Q: The target is an ECF-subfamily RNA polymerase sigma-70 factor from Imperialibacter.

Target sequence: MELLDRFSDEALWQGFVTEKDRQVLAVLYDRYLTLVYGVCLKYMGDKEEAKDAAMEVFEKLYETSPSQKIEKFRSWLFVVAKNHCLMKLRSKKGIQEKSAHLFMESTEVVHPLDEEETDLTPQLQQCLEQLKMEQKGCVEMFYFNKKTYEEIALKKSIDVKQVKSHIQNGKRNLKLCIESKR

Starting binder: DEELERLKKSFRRQYKEAKKEGDKEFQKFLKDLMQATGKEFKKQDPDFDEQEYQIFILDVLLDDDN

Computed backbone of the complex, before any changes:
């Protein structure tokens, strides 16, 4: 067990596929069950359904021997988890759509599966507005627009060192501001 | 909530490892997942502290351990 914890995900998975060693898969289970649950929660939208889906993903791995070499195990695992949830949602959505067809006069439900903009708490928004313009701009692009340091540097016409400095200082100031309001 | 605390620990560990490996795609994936997780907890847990969770996300994304 402790020696297995040192192996890469890919080495562990290859060992499981080759030798069917349950202890090897258990290490991957321990590494990733919680994060797979998070993926399933995103798609299922319900904690209990997400728990069930996460367990089903690992049951599927145990029974499956993919024919292709996996270069990046965790990326593959999360695709497996996403696809598993989408298949479950298609069955669930089909039931809901069937019910919606029976009551077509009702307001249609927004699809919650797509990523949406993050709403800020009033306190965080207030503190963000208190940042110096350069810090606020860099923090917003990095945190909310999901830009890399390099993308921000290009857009703001400053170097990456300056971007990192603005973000680090902005983070510090946000934490201080938020904590002062508690 | 025990489930949320386990997720937060996993997010922090995985993001730190992704940064160390230079895996920018996985960093982006984790950013999106942390935000989606907060949205789901906000919907389902009336005691969910959204402000504290947003601070947690900020801390994970900007933590250099220095």
């Amino acid at each position: 067990m402790e020696l297995l914890d040192r192996f890469s995900d890919e080495a562990l998975w290859q060992g499981f596929v080759t030798e069917k060693d349950r202890q090897v898969l258990a290490v991957l289970y321990d590494r990733y069950l919680t994060l797979v649950y998070g993926v399933c929660l995103k798609y299922m939208g319900d904690k209990e359904e997400a728990k069930d889906a996460a367990m089903e993903v690992f049951e599927k791995l145990y029974e499956t021997s993919p024919s292709q070499k996996i270069e990046k195990f965790r990326s593959w695992l999360f695709v497996v988890a996403k696809n598993h949830c989408l298949m479950k949602l298609r069955s669930k959505k089909g039931i809901q759509e069937k019910s919606a067809h029976l009551f077509m006069e009702s307001t249609e439900v927004v699809h919650p599966l797509d990523e949406e903009e993050t709403d800020l708490t009033p306190q965080l928004q207030q503190c963000l507005e208190q940042l110096k313009m350069e810090q606020k701009g860099c923090v917003e692009m990095f945190y909310f627009n999901k830009k890399t340091y390099e993308e921000i540097a290009l857009k703001k016409s400053i170097d990456v060192k300056q971007v990192k400095s603005h973000i680090q200082n902005g983070k510090r100031n946000l934490k201080l501001c938020i904590e002062s309001k508690r | 909530d025990e489930e949320l605390e386990r997720l937060k620990k996993s997010f922090r560990r995985q993001y730190k490892e992704a940064k160390k490996e230079g895996d920018k795609e996985f960093q982006k994936f984790l950013k999106d997942l942390m935000q989606a997780t907060g949205k789901e907890f906000k919907k389902q847990d009336p005691d969910f502290d959204e402000q504290e969770y947003q601070i947690f996300i900020l801390d994970v994304l900007l933590d250099d351990d220095n």

A: All structures and outcomes here come from computer modelling, so they are plausible but have not been checked by experiment.

Q: The first mutant changes the binder's I to L at position 55, in helix 3, where isoleucine rests against the target's I178. What happens?

A: Predicted binding is about the same, so the starting design remains the baseline. Leucine also meets I178, and the two equally sized hydrophobic side chains seem interchangeable here.

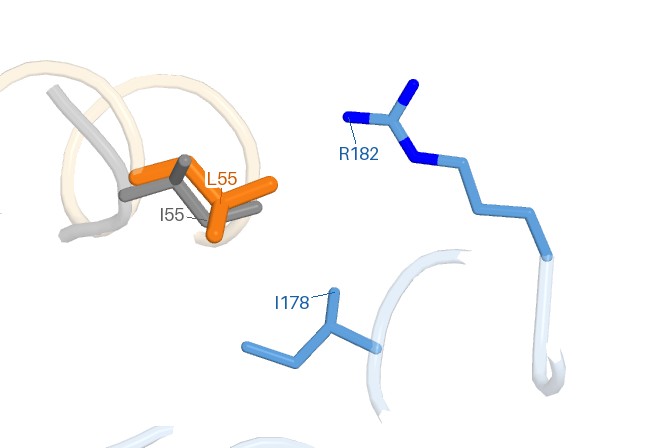
I to L at position 55 near the target's I178 and R182, with the old side chain in gray, the new one in orange and target residues in blue. Only one of the repeated predictions is pictured each time, with dashes for its possible hydrogen bonds; only those that persist from model to model count as bonds in the text.

Q: In helix 2, the binder's F26 lies against the target's R74 and F78. What about F to Y at position 26?

A: This mutant is predicted to bind more tightly and becomes the baseline. Tyrosine keeps both partners. Its hydroxyl may suit the polar surroundings of R74 while its ring stays against F78, but no new contact explains the gain.

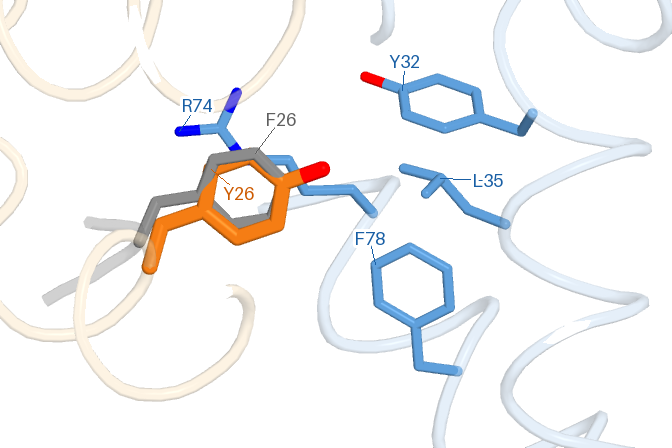
F to Y at position 26, with the target's Y32, L35, R74 and F78.

Q: Further along helix 2, A36 touches the target's K42. How does A to S at position 36 fare?

A: It is neither a better nor a poorer predicted binder, and the baseline stands. Serine still touches K42, so a small side chain seems to serve with or without a hydroxyl.

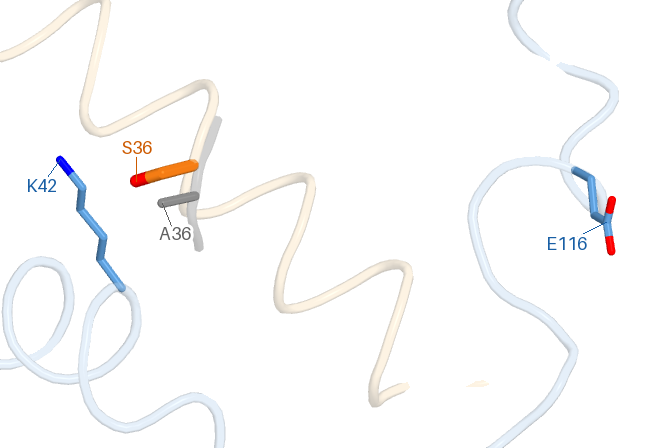
A to S at position 36, beside the target's K42 and E116.

Q: Q51, in the binder's helix 3, hydrogen-bonds to the target's Q123 and touches I178. What does Q to Y at position 51 do?

A: Predicted binding hardly moves, so glutamine stays. The binder settles differently, with tyrosine against the target's K175 and I178. Its K31 gains a salt bridge to the target's D119, while its D59 loses one to K175, and such trades may cancel.

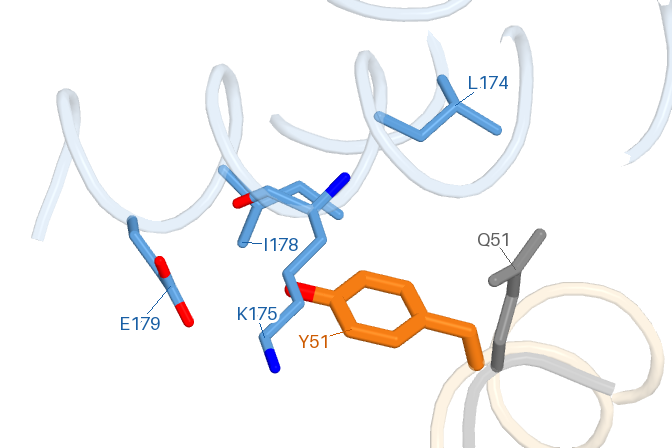
Q to Y at position 51, with the old binder overlaid on the new pose near the target's L174, K175, I178 and E179.

Q: And F to Y at position 41, where helix 2 leans on the target's L41 and K47?

A: The mutant is predicted to bind about as tightly as the baseline and is not kept. Tyrosine retains both contacts and adds a hydrogen bond to the target's Y37. That bond may only repay the cost of taking the hydroxyl out of water.

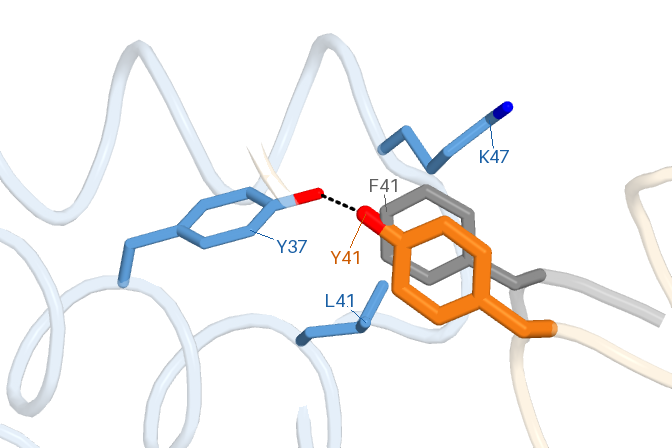
F to Y at position 41, among the target's Y37, L41 and K47.

Q: The binder's Y26 sits against the target's R74 and F78. What follows from Y to K at position 26?

A: This is a far poorer predicted binder, so tyrosine stays. The model cannot place the mutant reliably, leaving its contacts unknown. Losing the aromatic ring and bringing a positive charge near R74 are both plausible causes.

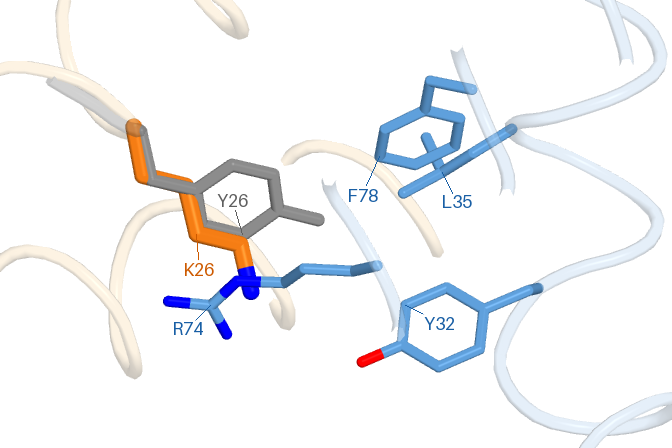
Y to K at position 26, with the mutant overlaid on the earlier pose beside the target's Y32, L35, R74 and F78.

Q: K31, in helix 2, only grazes the target's Y143. What about K to I at position 31?

A: There is no real difference in predicted binding, and the baseline holds. Isoleucine finds no consistent partner on the target, so it probably has little surface to bury.

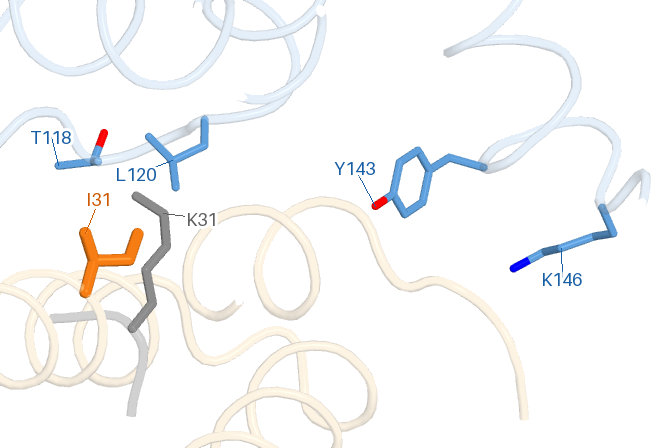
K to I at position 31, near the target's T118, L120, Y143 and K146.

Q: The binder's terminal residue, N66, has no lasting contact with the target. Does N to H at position 66 matter?

A: Predicted binding is essentially unchanged, and asparagine stays. Histidine makes no stable contact either, as might be expected in a loose tail.

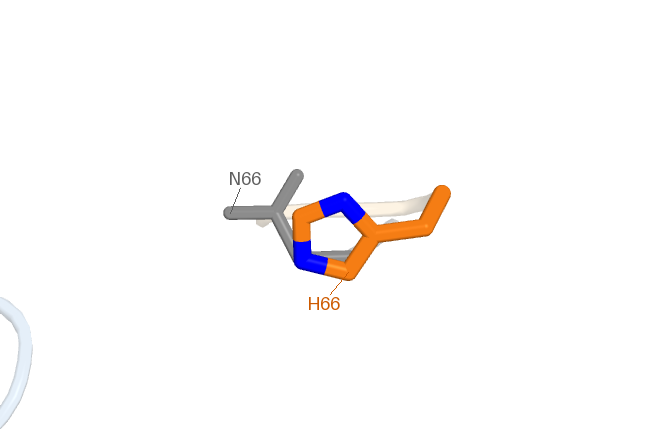
N to H at position 66, with the old binder overlaid on the new pose and no target residue close enough to draw.

Q: In helix 1, L7 lies against the target's T34 and Y37. How does L to F at position 7 turn out?

A: The two are comparable predicted binders, so leucine remains. Phenylalanine keeps both contacts and also reaches the target's G38. There seems to be room for a ring, but little reward for it.

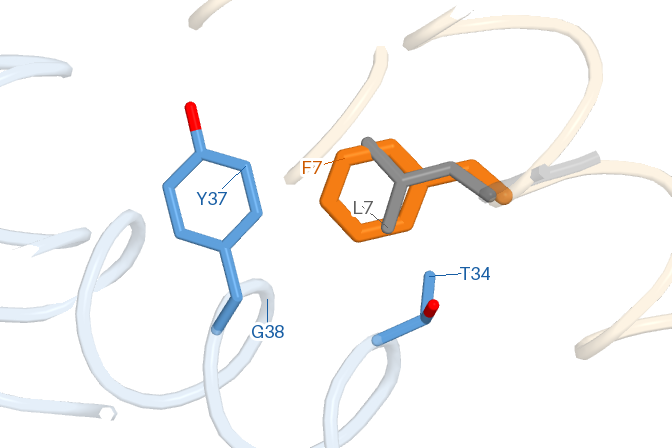
L to F at position 7, with the target's T34, Y37 and G38.

Q: Back at Q51, the binder hydrogen-bonds to the target's Q123 and touches I178. What does Q to I at position 51 bring?

A: It gives a better predicted binder, and this mutant, which also carries Y26, becomes the baseline. The binder repositions, setting isoleucine against the target's L174 and K175, and its K31 pairs with the target's D119. Tyrosine brought a shift and that salt bridge too, without benefit, so the likelier advantage is the fit of a compact hydrophobic side chain against L174.

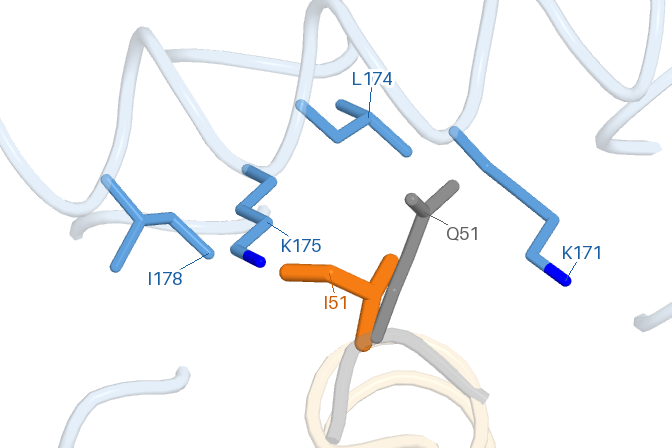
Q to I at position 51, with the old binder overlaid on the new pose near the target's K171, L174, K175 and I178.

Q: S10, in the binder's helix 1, touches the target's T34 and L35. What about S to Y at position 10?

A: The mutant is predicted to bind much more weakly, and serine stays. Tyrosine keeps both contacts and even hydrogen-bonds to the backbone of the target's D30, but the binder's T37 loses touch with the target's G38. The bulky ring may hinder close seating of the helices, though the contacts alone do not explain so large a drop.

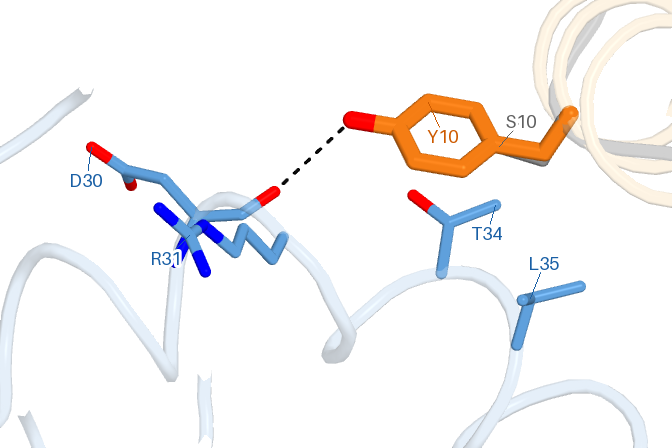
S to Y at position 10, with the target's D30, R31, T34 and L35.

Q: Nearby, the binder's R6 just brushes the target's T34. What comes of R to K at position 6?

A: Predicted binding stays level, and the baseline is retained. Lysine preserves the positive charge and the same faint contact, which suggests a peripheral position.

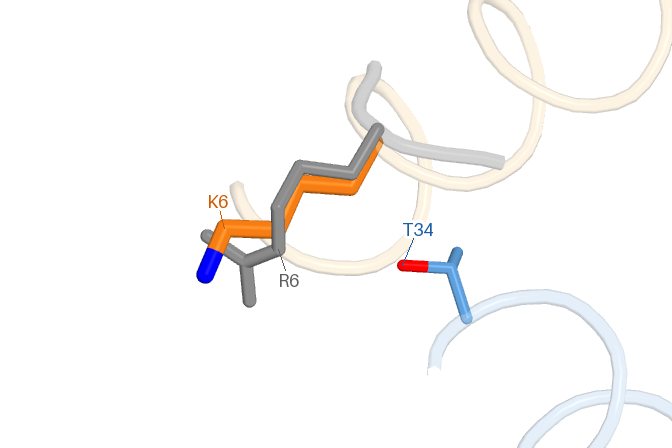
R to K at position 6, next to the target's T34.

Q: L33, in helix 2, covers the target's G38 and V39. How does L to I at position 33 do?

A: It is predicted to bind more weakly, so leucine is kept. Isoleucine touches the same residues, but elsewhere the binder loses contacts from E3 and S10, along with the K31 salt bridge, despite gaining one from D32 to the target's K42. Isoleucine branches closer to the backbone, which may fit this surface less well and unsettle neighbouring contacts.

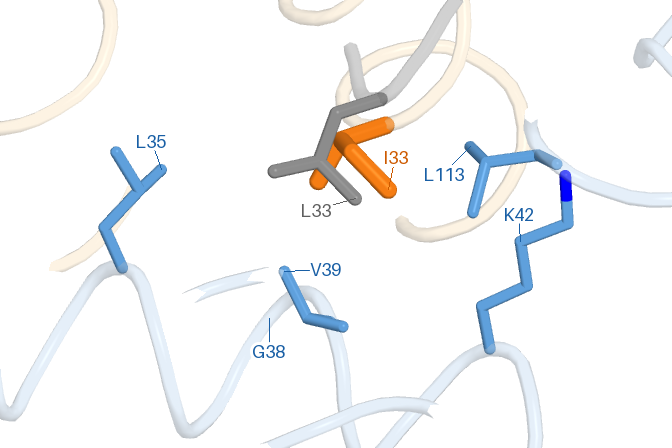
L to I at position 33, among the target's L35, G38, V39, K42 and L113.

Q: E21, in helix 1, forms a salt bridge with the target's R74. What happens with E to Q at position 21?

A: The mutant matches the baseline in predicted binding and is not carried forward. Glutamine hydrogen-bonds to R74 instead. The charge seems dispensable, perhaps because the binder's D23 also pairs with R74 in the baseline.

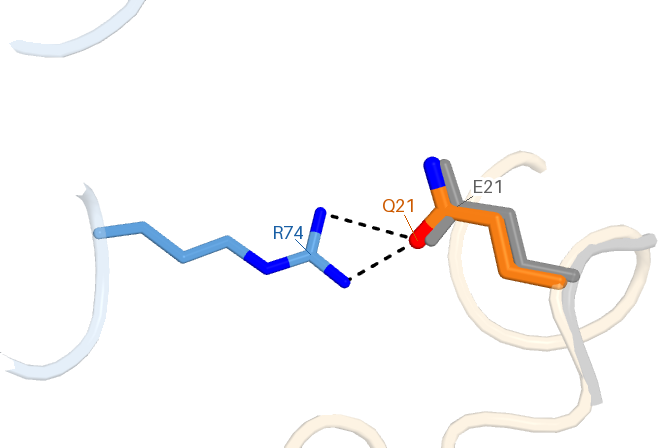
E to Q at position 21, beside the target's R74.

Q: And F to Y at position 11, where helix 1 rests on the target's L35?

A: No clear difference in binding is predicted, so phenylalanine stays. The ring still meets L35, and the hydroxyl gains no partner on the target. A few contacts elsewhere drop away at little apparent cost.

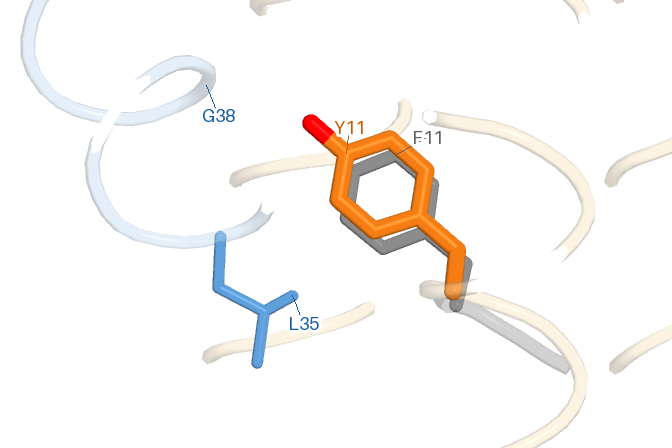
F to Y at position 11, near the target's L35 and G38.

Q: The binder's I51 nestles against the target's L174 and K175. What is the effect of I to S at position 51?

A: Serine makes a poorer predicted binder, and isoleucine stays. The binder moves again, leaving serine in only glancing contact with the target's Q123, and the K31 salt bridge disappears. New contacts form elsewhere, but they apparently cannot replace the hydrophobic fit against L174.

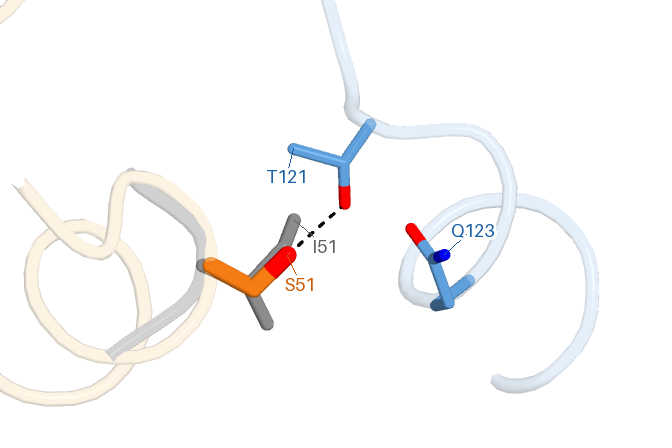
I to S at position 51, with the old binder overlaid on the new pose near the target's T121 and Q123.

Q: Which design is best overall?

A: It is the one with F to Y at position 26 and Q to I at position 51. It is predicted to bind far more tightly than the starting design, and its interface is modelled with confidence.

Final binder: DEELERLKKSFRRQYKEAKKEGDKEYQKFLKDLMQATGKEFKKQDPDFDEIEYQIFILDVLLDDDN

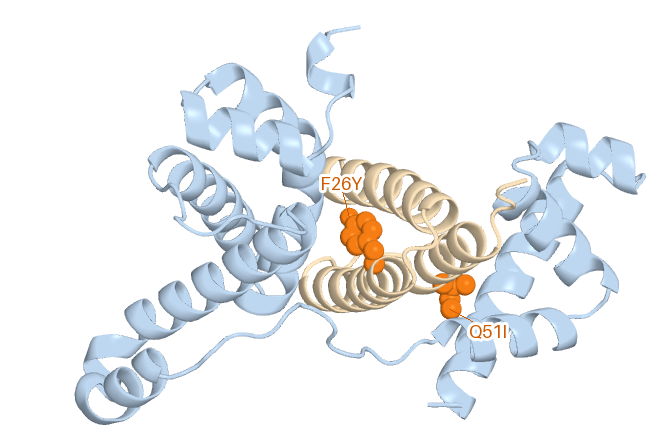
The final complex, with the target in pale blue, the binder in pale orange and the side chains that differ from the start as orange spheres.

Q: What does this target want from a binder?

A: The predictions favor an aromatic ring at binder position 26, preferably tyrosine, against the target's R74 and F78. They favor isoleucine at 51 against the target's L174 and K175, leucine at 33 over its G38 and V39, and a small residue such as serine at 10 beside its T34 and L35.

Binder positions 7, 11 and 41 supply further hydrophobic contact and tolerate the aromatic changes tried, while 6, 21, 36 and 66 accept modest changes. Extra hydrogen bonds do not by themselves improve predicted binding. The changes to avoid are lysine at 26, a bulky ring at 10, isoleucine at 33 and a small polar side chain at 51.